The target is a transposase IS200-like domain-containing protein from Leptotrichiaceae: MFKEYNHSAFSLHYELVLVTKNKTPIFNEDIVNFGVEIFKNISVSYQVNLTGIHFEATHMHFKFEAYPTTNLYKFINAYKSASSRKIKNYYPEVRDKLSGTAMWEANYFLITTGVSSNDIVLHYIEEYIKCDEIHHEHTENCIGE

The starting design is a 63-residue minibinder: SEEEAQELAEEIAEAALEVEEESRETGEPVYAVWIPGDDGPPESRVKTTDEEEVRRLVREFLQ

Predicted complex (target, then binder):
Amino acid sequence: MFKEYNHSAFSLHYELVLVTKNKTPIFNEDIVNFGVEIFKNISVSYQVNLTGIHFEATHMHFKFEAYPTTNLYKFINAYKSASSRKIKNYYPEVRDKLSGTAMWEANYFLITTGVSSNDIVLHYIEEYIKCDEIHHEHTENCIGE
Amino acid sequence: SEEEAQELAEEIAEAALEVEEESRETGEPVYAVWIPGDDGPPESRVKTTDEEEVRRLVREFLQ
């Protein structure tokens, strides 16, 4: 049973991991930025707010907020479909690597997270940025930006 | 099927609401993890307060 949300936004928090078909190495910064713009564009129709991204050659991570009434399954499938089509059309090298298959694996990893206040959300974002620097390198000091 | 997909979407949203409420009630983080597919049952469903467990599950998924 969903809660009614009439007077204040109640944001639910998610992390999504999408993996390329057969772990085909596709992403670089240019292709990622193209895919992120598609994510943002579709997000408008689903009341989704992108709050963070991370990528490797074979997968993308999205951090985002949505209302409880957002149909996440429909949103994610819309993104998978649109990004697969548009990226293959705009980047022939991606199309060649995929040999006519869809871009994404069917399964995806979805995390719902709980927060107790807006301060926790802001604190989590700040720590994610700083601690992400730790996970990238053996130099583990967080660097303020 | 489309009906099964819609039911899964509602189940995930309901779990997200429960996670949010539980986290607020206890003051501790709570996470729910799903691995949905095109039309099969989710491969994994886990509810935990242990962020390290969630990161291990992500690493296993990516292997």

The site centers on a target strand running from Tyr108 to Thr113, which pairs backbone to backbone with the binder's first strand. The binder's first helix lies on one side, across the target's Leu12, Tyr14 and Tyr73. Its second helix covers the target's Phe109 and Ile111 on the other.

All structures and binding effects here are computed, and only experiments could confirm them. Each candidate is built on and compared with the template, the best design so far, and every swap is in the binder.

## Candidate 1: positions 21 and 58

Swapping glutamate 21 to aspartate and valine 58 to isoleucine appears to leave predicted binding about the same. Neither acid at 21 holds a contact with the target. In the second helix, Ile58 keeps valine's contact with the target's Phe109 and also reaches Ile120 and Tyr124, but the extra reach brings no clear benefit. The template stays.

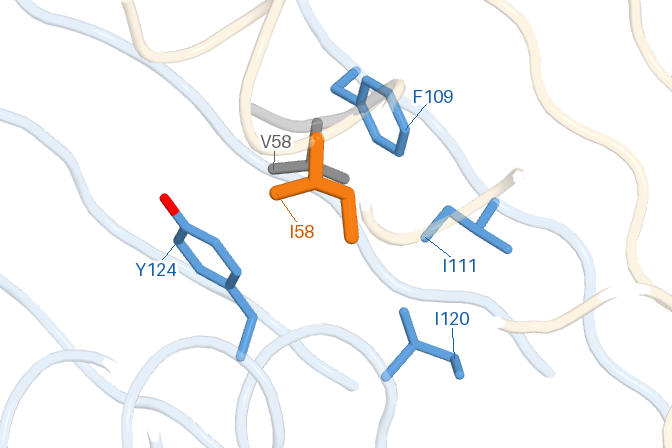
Valine 58 to isoleucine near the target's Phe109, Ile120 and Tyr124, with the old binder laid onto the new pose (old side chain gray, new orange, target residues blue). Only one of the repeated predictions is pictured each time, with dashes for its possible hydrogen bonds; the text counts only contacts that most of the models share.

## Candidate 2: positions 5, 20, 21 and 33

The effect of alanine 5 to valine, glutamate 20 to leucine, glutamate 21 to proline and valine 33 to alanine on predicted binding is strongly detrimental. The binder can no longer be placed reliably. In the template, Ala5 touches the target's Tyr73, Glu20 its Phe10 and Leu12, and Val33 its Phe109. Proline could disrupt the first helix, and alanine would cover less of Phe109, but neither can be singled out.

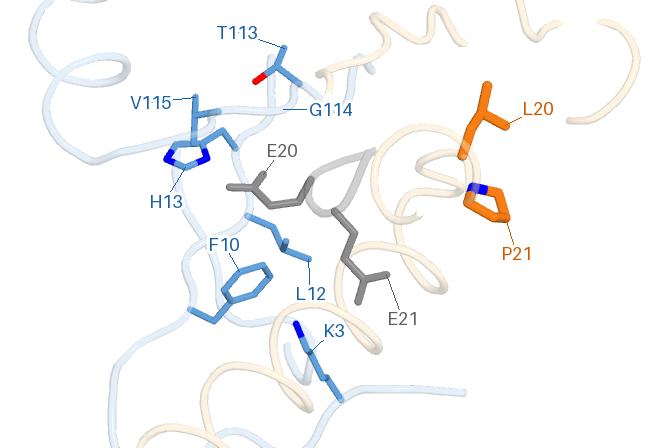
Glutamate 20 to leucine and glutamate 21 to proline, laid onto the earlier pose near the target's Phe10, Leu12 and Gly114.

## Candidate 3: position 24

With arginine 24 to asparagine, this binder is predicted to grip the target far worse. No dependable binding arrangement emerges. Arg24 only grazes the target's Phe10 and Val115, so contacts don't explain the loss. Asparagine's poor helix-forming tendency may play a part.

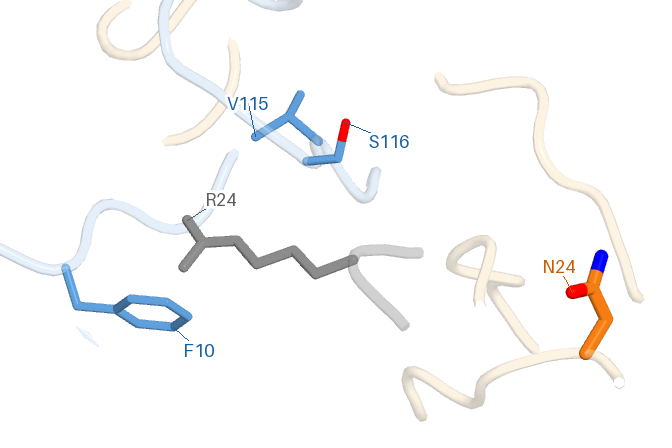
Arginine 24 to asparagine, laid onto the earlier pose near the target's Phe10, Val115 and Ser116.

## Candidate 4: positions 21, 32, 38 and 62

Under glutamate 21 to arginine, alanine 32 to proline, aspartate 38 to tyrosine and leucine 62 to alanine, predicted affinity goes down sharply. The binder's position becomes uncertain. In the template, Ala32 pairs with the backbone of the target's Thr112, Asp38 hydrogen-bonds to Tyr73, and Leu62 rests against His59. Proline lacks the backbone NH used in strand pairing, making it a plausible but unproven culprit.

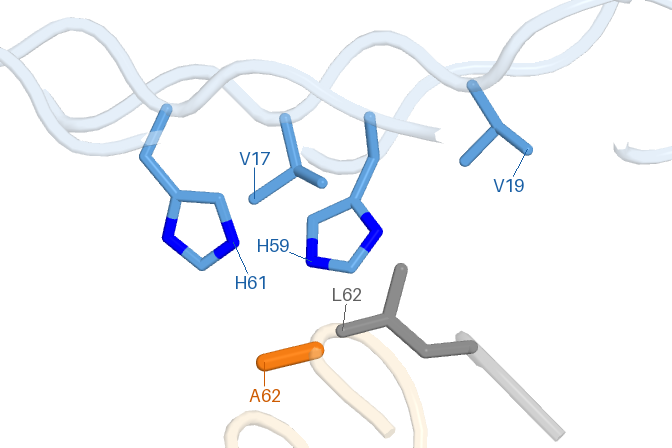
Leucine 62 to alanine, laid onto the earlier pose near the target's Val17, Val19, His59 and His61.

## Candidate 5: position 34

The way I see it, tryptophan 34 to phenylalanine is a predicted gain for binding. Both residues pair with the target's Leu110 through the backbone, and the binder's Tyr31 now touches the target's Ile120. The smaller ring may let the strand settle better, though the contacts give little direct explanation. This becomes the template.

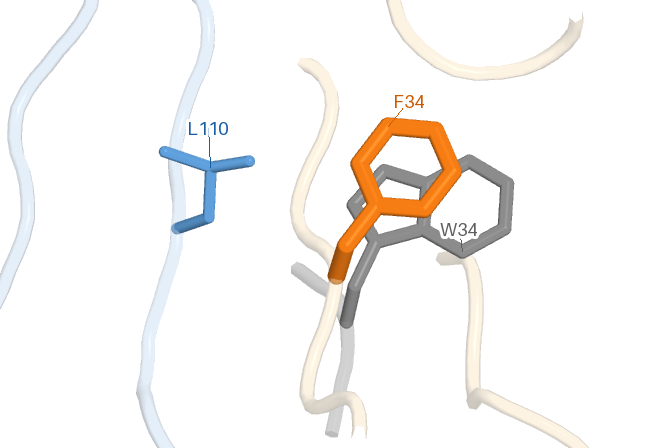
Tryptophan 34 to phenylalanine beside the target's Leu110.

## Candidate 6: positions 29 and 59

Introduce proline 29 to lysine and arginine 59 to methionine, and what you get is no real shift in predicted binding. Loop residue 29 goes from brushing the target's Ser116 to leaning on Thr113, while residue 59 trades the target's Tyr124 for Tyr128. These contacts seem exchangeable, and the template is unchanged.

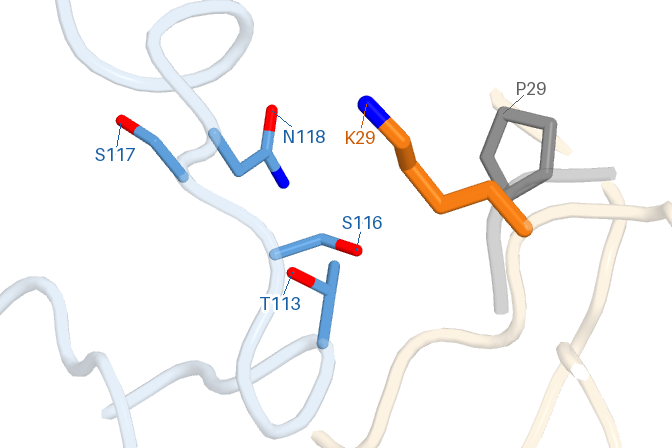
Proline 29 to lysine near the target's Thr113 and Ser116.

## Candidate 7: position 37

Glycine 37 to serine appears to have little effect on computed binding. The loop glycine skims the target's Ala106 and Asn107, while serine hydrogen-bonds to Asn107. Such a bond may do little more than replace one with water. The swap is not kept.

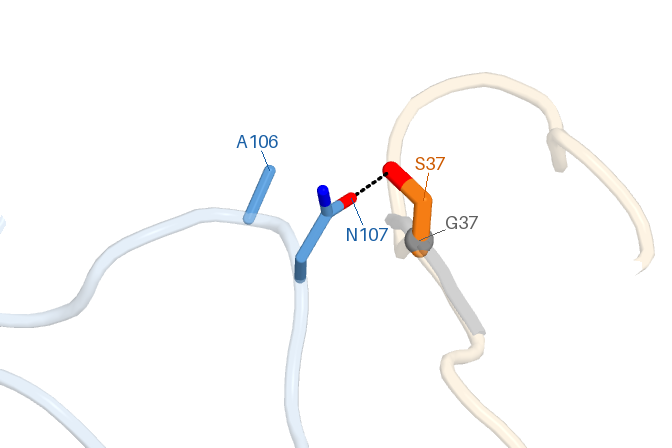
Glycine 37 to serine beside the target's Ala106 and Asn107.

## Candidate 8: positions 2, 40, 55 and 61

The predicted effect of glutamate 2 to glutamine, glycine 40 to tyrosine, arginine 55 to serine and phenylalanine 61 to isoleucine is very unfavorable. Residue 2 loses its salt bridge to the target's Lys74, residue 55 loses its hydrogen bond to His123, and Tyr40 finds no lasting partner. Phe61 spans the target's Val17, Val19, Asn107, Tyr108 and Phe109, whereas isoleucine retains only Phe109. Losing that broad ring probably matters, although the swaps share the blame.

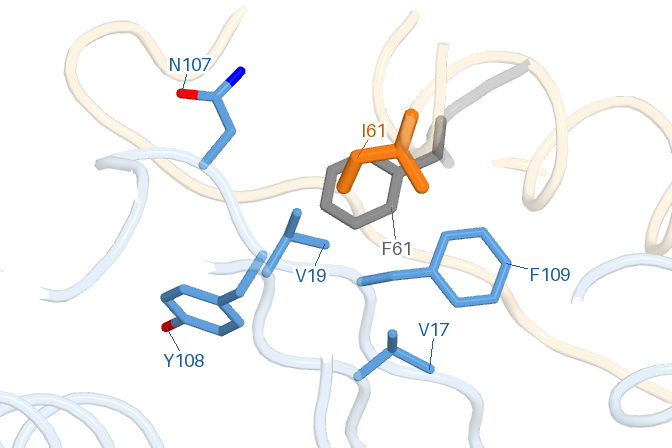
Phenylalanine 61 to isoleucine among the target's Val17, Val19, Asn107, Tyr108 and Phe109.

## Candidate 9: positions 8, 20, 51 and 62

With leucine 8 to tyrosine, glutamate 20 to leucine, glutamate 51 to isoleucine and leucine 62 to lysine, the modelled grip is worse. Residues 8 and 51 stay against the target's Tyr73 and Ile120, and residue 20 shifts from Val115 to Gly114. Lys62 hydrogen-bonds to the target's His59 and His61 but gives up leucine's contacts with Lys23 and Tyr124. The binder's Pro36 also loses its pairing with the target's Tyr108. The cause remains open.

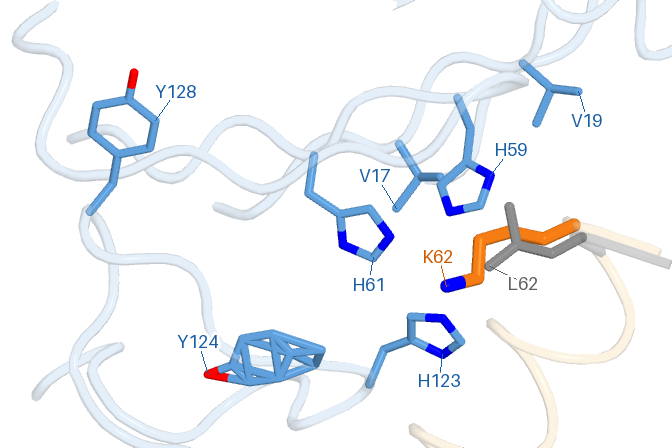
Leucine 62 to lysine near the target's Val17, His59, His61 and Tyr124.

## Candidate 10: positions 15, 16, 29 and 62

Under alanine 15 to leucine, alanine 16 to lysine, proline 29 to valine and leucine 62 to valine, computed affinity falls steeply. No trustworthy placement remains. In the template, Ala15 just reaches the target's Thr112, and Ala16 nestles against Leu12, Tyr14 and Thr112. A long, charged lysine could crowd that spot, but the other swaps may contribute.

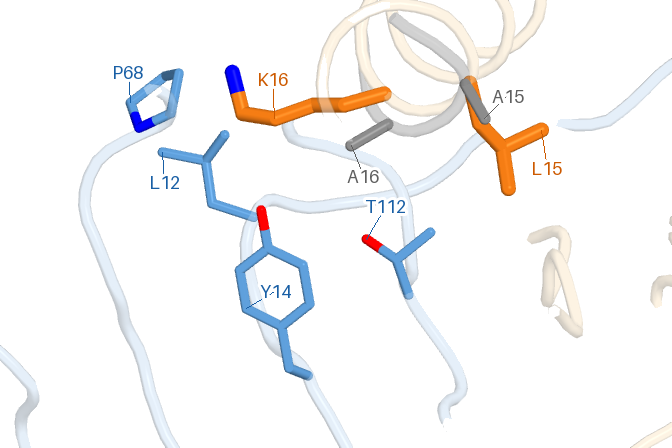
Alanine 16 to lysine and alanine 15 to leucine near the target's Leu12, Tyr14 and Thr112.

## Candidate 11: position 33

The way I see it, valine 33 to glutamine is a large loss for predicted binding. Glutamine still touches the target's Phe109, but the binder's Ile35 loses that ring and Pro36 unpairs from the target's Tyr108. Valine is branched, nonpolar and well suited to strands, so it probably both supports this strand and covers Phe109 better than a polar amide.

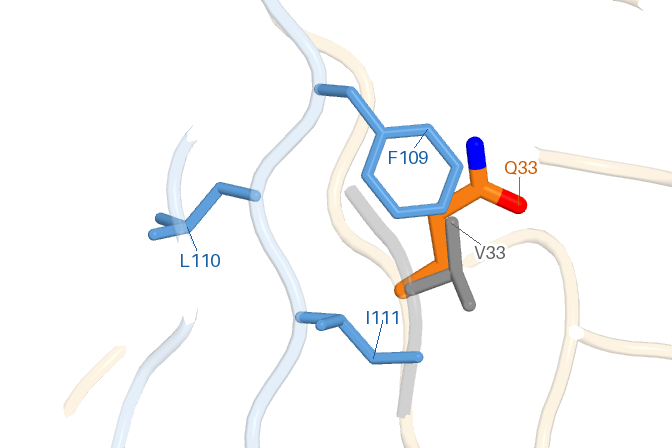
Valine 33 to glutamine beside the target's Phe109, Leu110 and Ile111.

## Candidate 12: positions 19, 32, 59 and 63

Introduce valine 19 to glutamine, alanine 32 to tyrosine, arginine 59 to tyrosine and glutamine 63 to glutamate, and predicted binding declines. Residue 19 loosens its hold on the target's Thr113, and residue 59 leaves Tyr124. Tyr32 preserves the pairing with the target's Thr112 and adds contact there, while Glu63 keeps the backbone bond to Lys23. The losses may outweigh that addition.

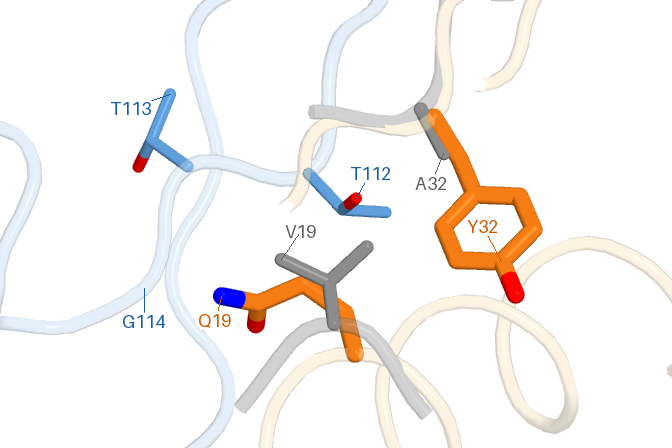
Alanine 32 to tyrosine and valine 19 to glutamine along the target's Thr112, Thr113 and Gly114.

## Candidate 13: positions 16 and 19

Swapping alanine 16 to valine and valine 19 to glutamine appears to impair predicted binding severely. Gln19 hydrogen-bonds to the backbone of the target's Thr113, but Val16 loses alanine's contact with Tyr14, and the binder's Ile12 parts from the target's Leu110. Extra bulk at 16 may push the helix away, though this pair cannot establish that.

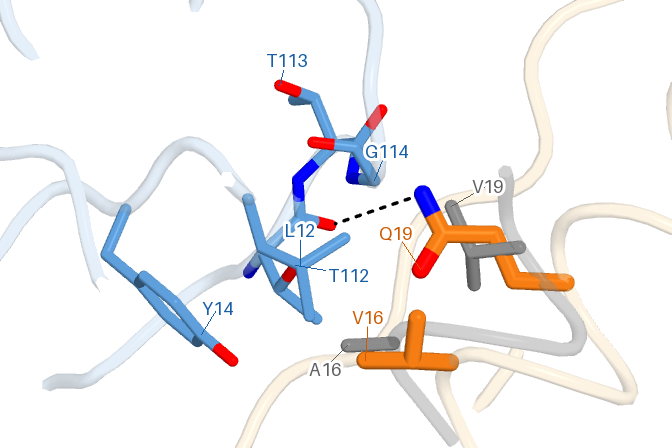
Alanine 16 to valine and valine 19 to glutamine near the target's Leu12, Tyr14, Thr112 and Thr113.

## Candidate 14: positions 20 and 35

The effect of glutamate 20 to aspartate and isoleucine 35 to lysine on modelled binding is roughly neutral. Residue 20 moves from the target's Val115 to Leu12. Lys35 drops isoleucine's contacts with the target's Asn107 and Phe109, but the binder's Pro36 picks them up while leaving Tyr108, which may compensate. The template stands.

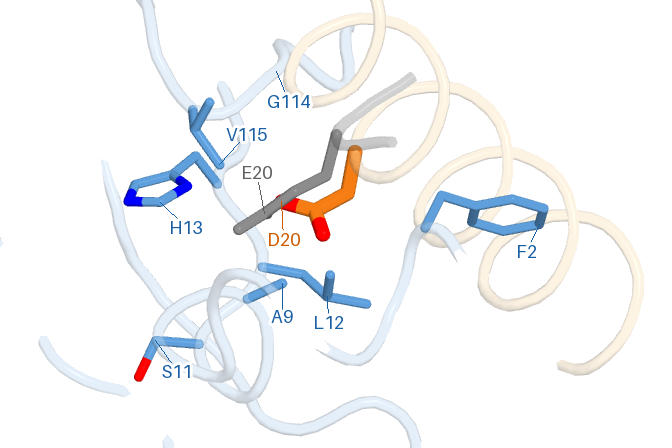
Glutamate 20 to aspartate near the target's Ser11, Leu12 and Val115.

## Candidate 15: position 16

With alanine 16 to glutamine, the predicted grip is far worse. Like valine, glutamine keeps the target's Leu12 and Thr112 but loses Tyr14, and the binder's Pro36 also separates from the target's Tyr108. This swap isolates the position. Together with the lysine and valine candidates, it suggests there is little room here beyond a methyl group.

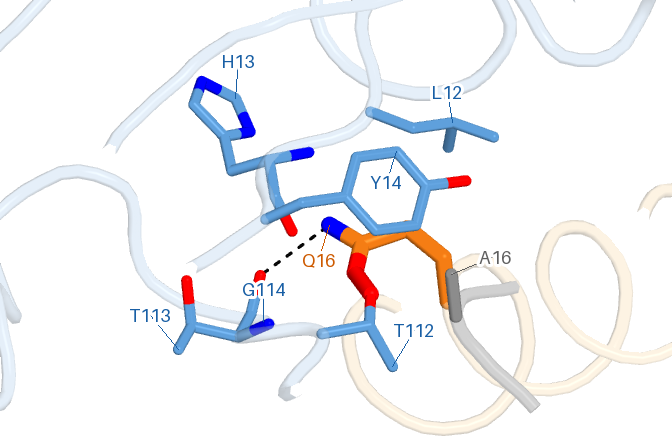
Alanine 16 to glutamine among the target's Leu12, Tyr14 and Thr112.

## Candidate 16: position 36

Under proline 36 to isoleucine, predicted affinity goes up. Isoleucine keeps the backbone pairing and side-chain contact with the target's Tyr108 and also reaches Tyr73. A branched hydrophobic residue suits a strand better than proline does, and it likely benefits from touching both rings. This is the new template.

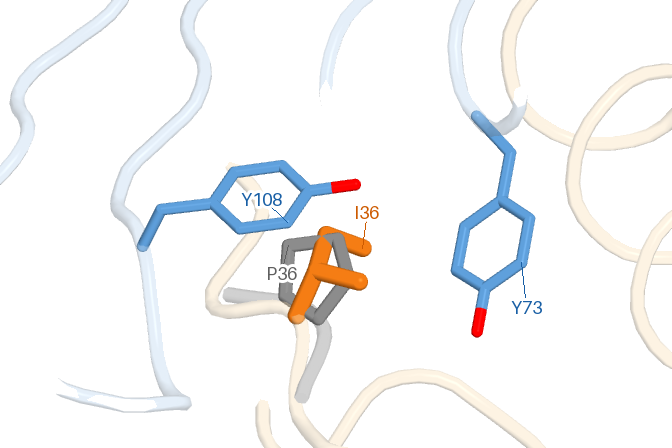
Proline 36 to isoleucine with the target's Tyr73 and Tyr108.

## Candidate 17: position 58

The way I see it, valine 58 to leucine is a non-event for predicted binding. Leucine stays on the target's Phe109 and gains Val17, but the binder's Phe61 loses Val17, so the contact simply changes hands. As with isoleucine earlier, a larger nonpolar residue seems merely tolerated. The template keeps valine.

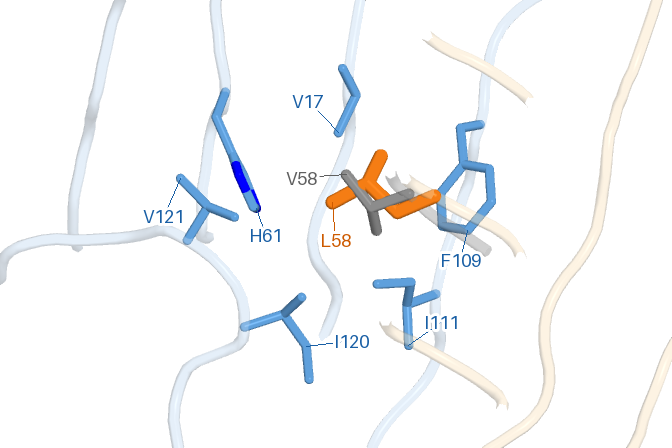
Valine 58 to leucine near the target's Val17 and Phe109.

## Candidate 18: positions 9, 13, 20 and 58

Introduce alanine 9 to glycine, alanine 13 to serine, glutamate 20 to glutamine and valine 58 to leucine, and predicted binding improves. Ser13 turns a glancing contact into hydrogen bonds with the backbone of the target's Pro68 and Thr70. Gln20 leaves the target's Phe10 and Val115 and bonds to the backbone of Ser11. Gly9 eases off the target's Asn71, while the binder's Ala5 and Gln6 gain contacts with the target's Lys74.

Leu58 remains on the target's Phe109 and was neutral alone, so the first-helix swaps are the likelier source, though none is isolated. All four enter the template.

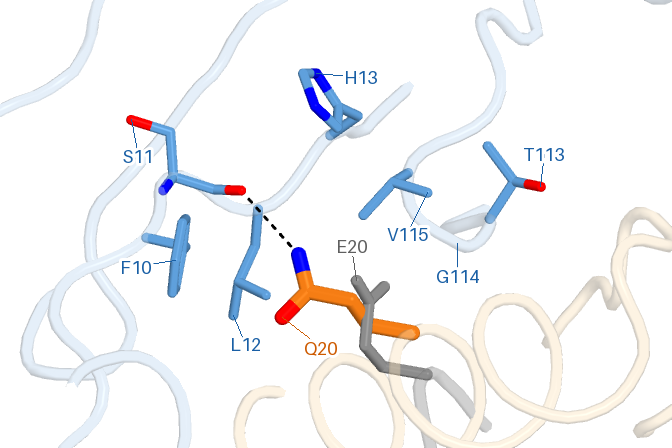
Glutamate 20 to glutamine near the target's Phe10, Ser11, Gly114 and Val115.

## Candidate 19: positions 8 and 43

Swapping leucine 8 to valine and glutamate 43 to isoleucine appears to improve computed binding. Val8 still meets the target's Tyr73, while Ile43 gives up a hydrogen bond to Asn107 and only brushes it. The contacts don't explain the gain, although isoleucine may steady the binder's second strand. Both swaps are kept.

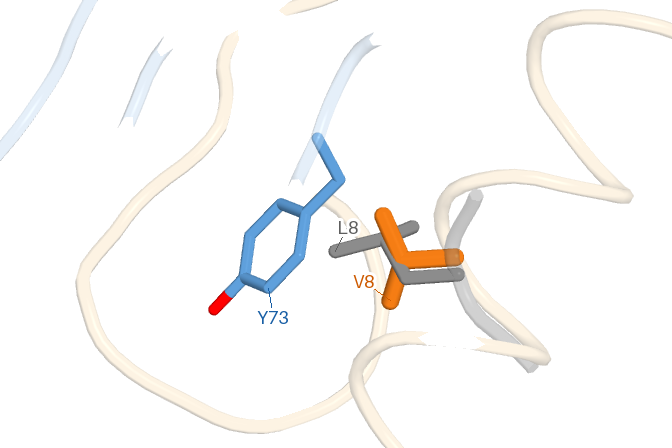
Leucine 8 to valine beside the target's Tyr73.

## What the predictions favor

Candidate 19 is the best design overall, with a confidently modelled interface and far better predicted binding than the start: SEEEAQEVGEEISEAALEVQEESRETGEPVYAVFIIGDDGPPISRVKTTDEEEVRRLLREFLQ

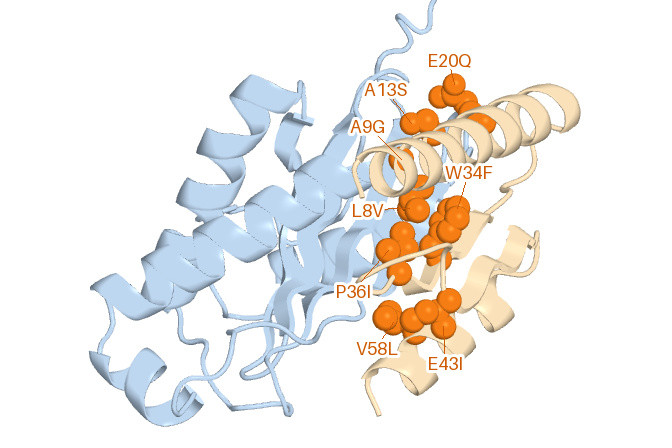
The final complex, with the target pale blue, the binder pale orange and side chains that differ from the start as orange spheres.

The predictions favor a binder strand whose residues 32, 34 and 36 pair with the target's Thr112, Leu110 and Tyr108. The best-supported side chains are valine at 33 against the target's Phe109, phenylalanine over tryptophan at 34, and isoleucine at 36 against the target's Tyr73 and Tyr108.

In the first helix, they favor a small alanine at 16 and keeping Arg24, whose role is unexplained. Ser13 and Gln20 offer hydrogen bonds to the target's backbone, but their support comes only from combined swaps, as does that for Val8, Gly9 and Ile43. In the second helix, position 58 accepts valine, isoleucine or leucine, while Phe61 and Leu62 look worth preserving on the evidence of grouped swaps.

The changes to avoid are bulk at 16, a polar residue at 33 and, less certainly, proline within the first helix or at 32. Added contacts alone often leave predicted binding unchanged, so this target seems to reward a well-seated strand and closely fitting helices.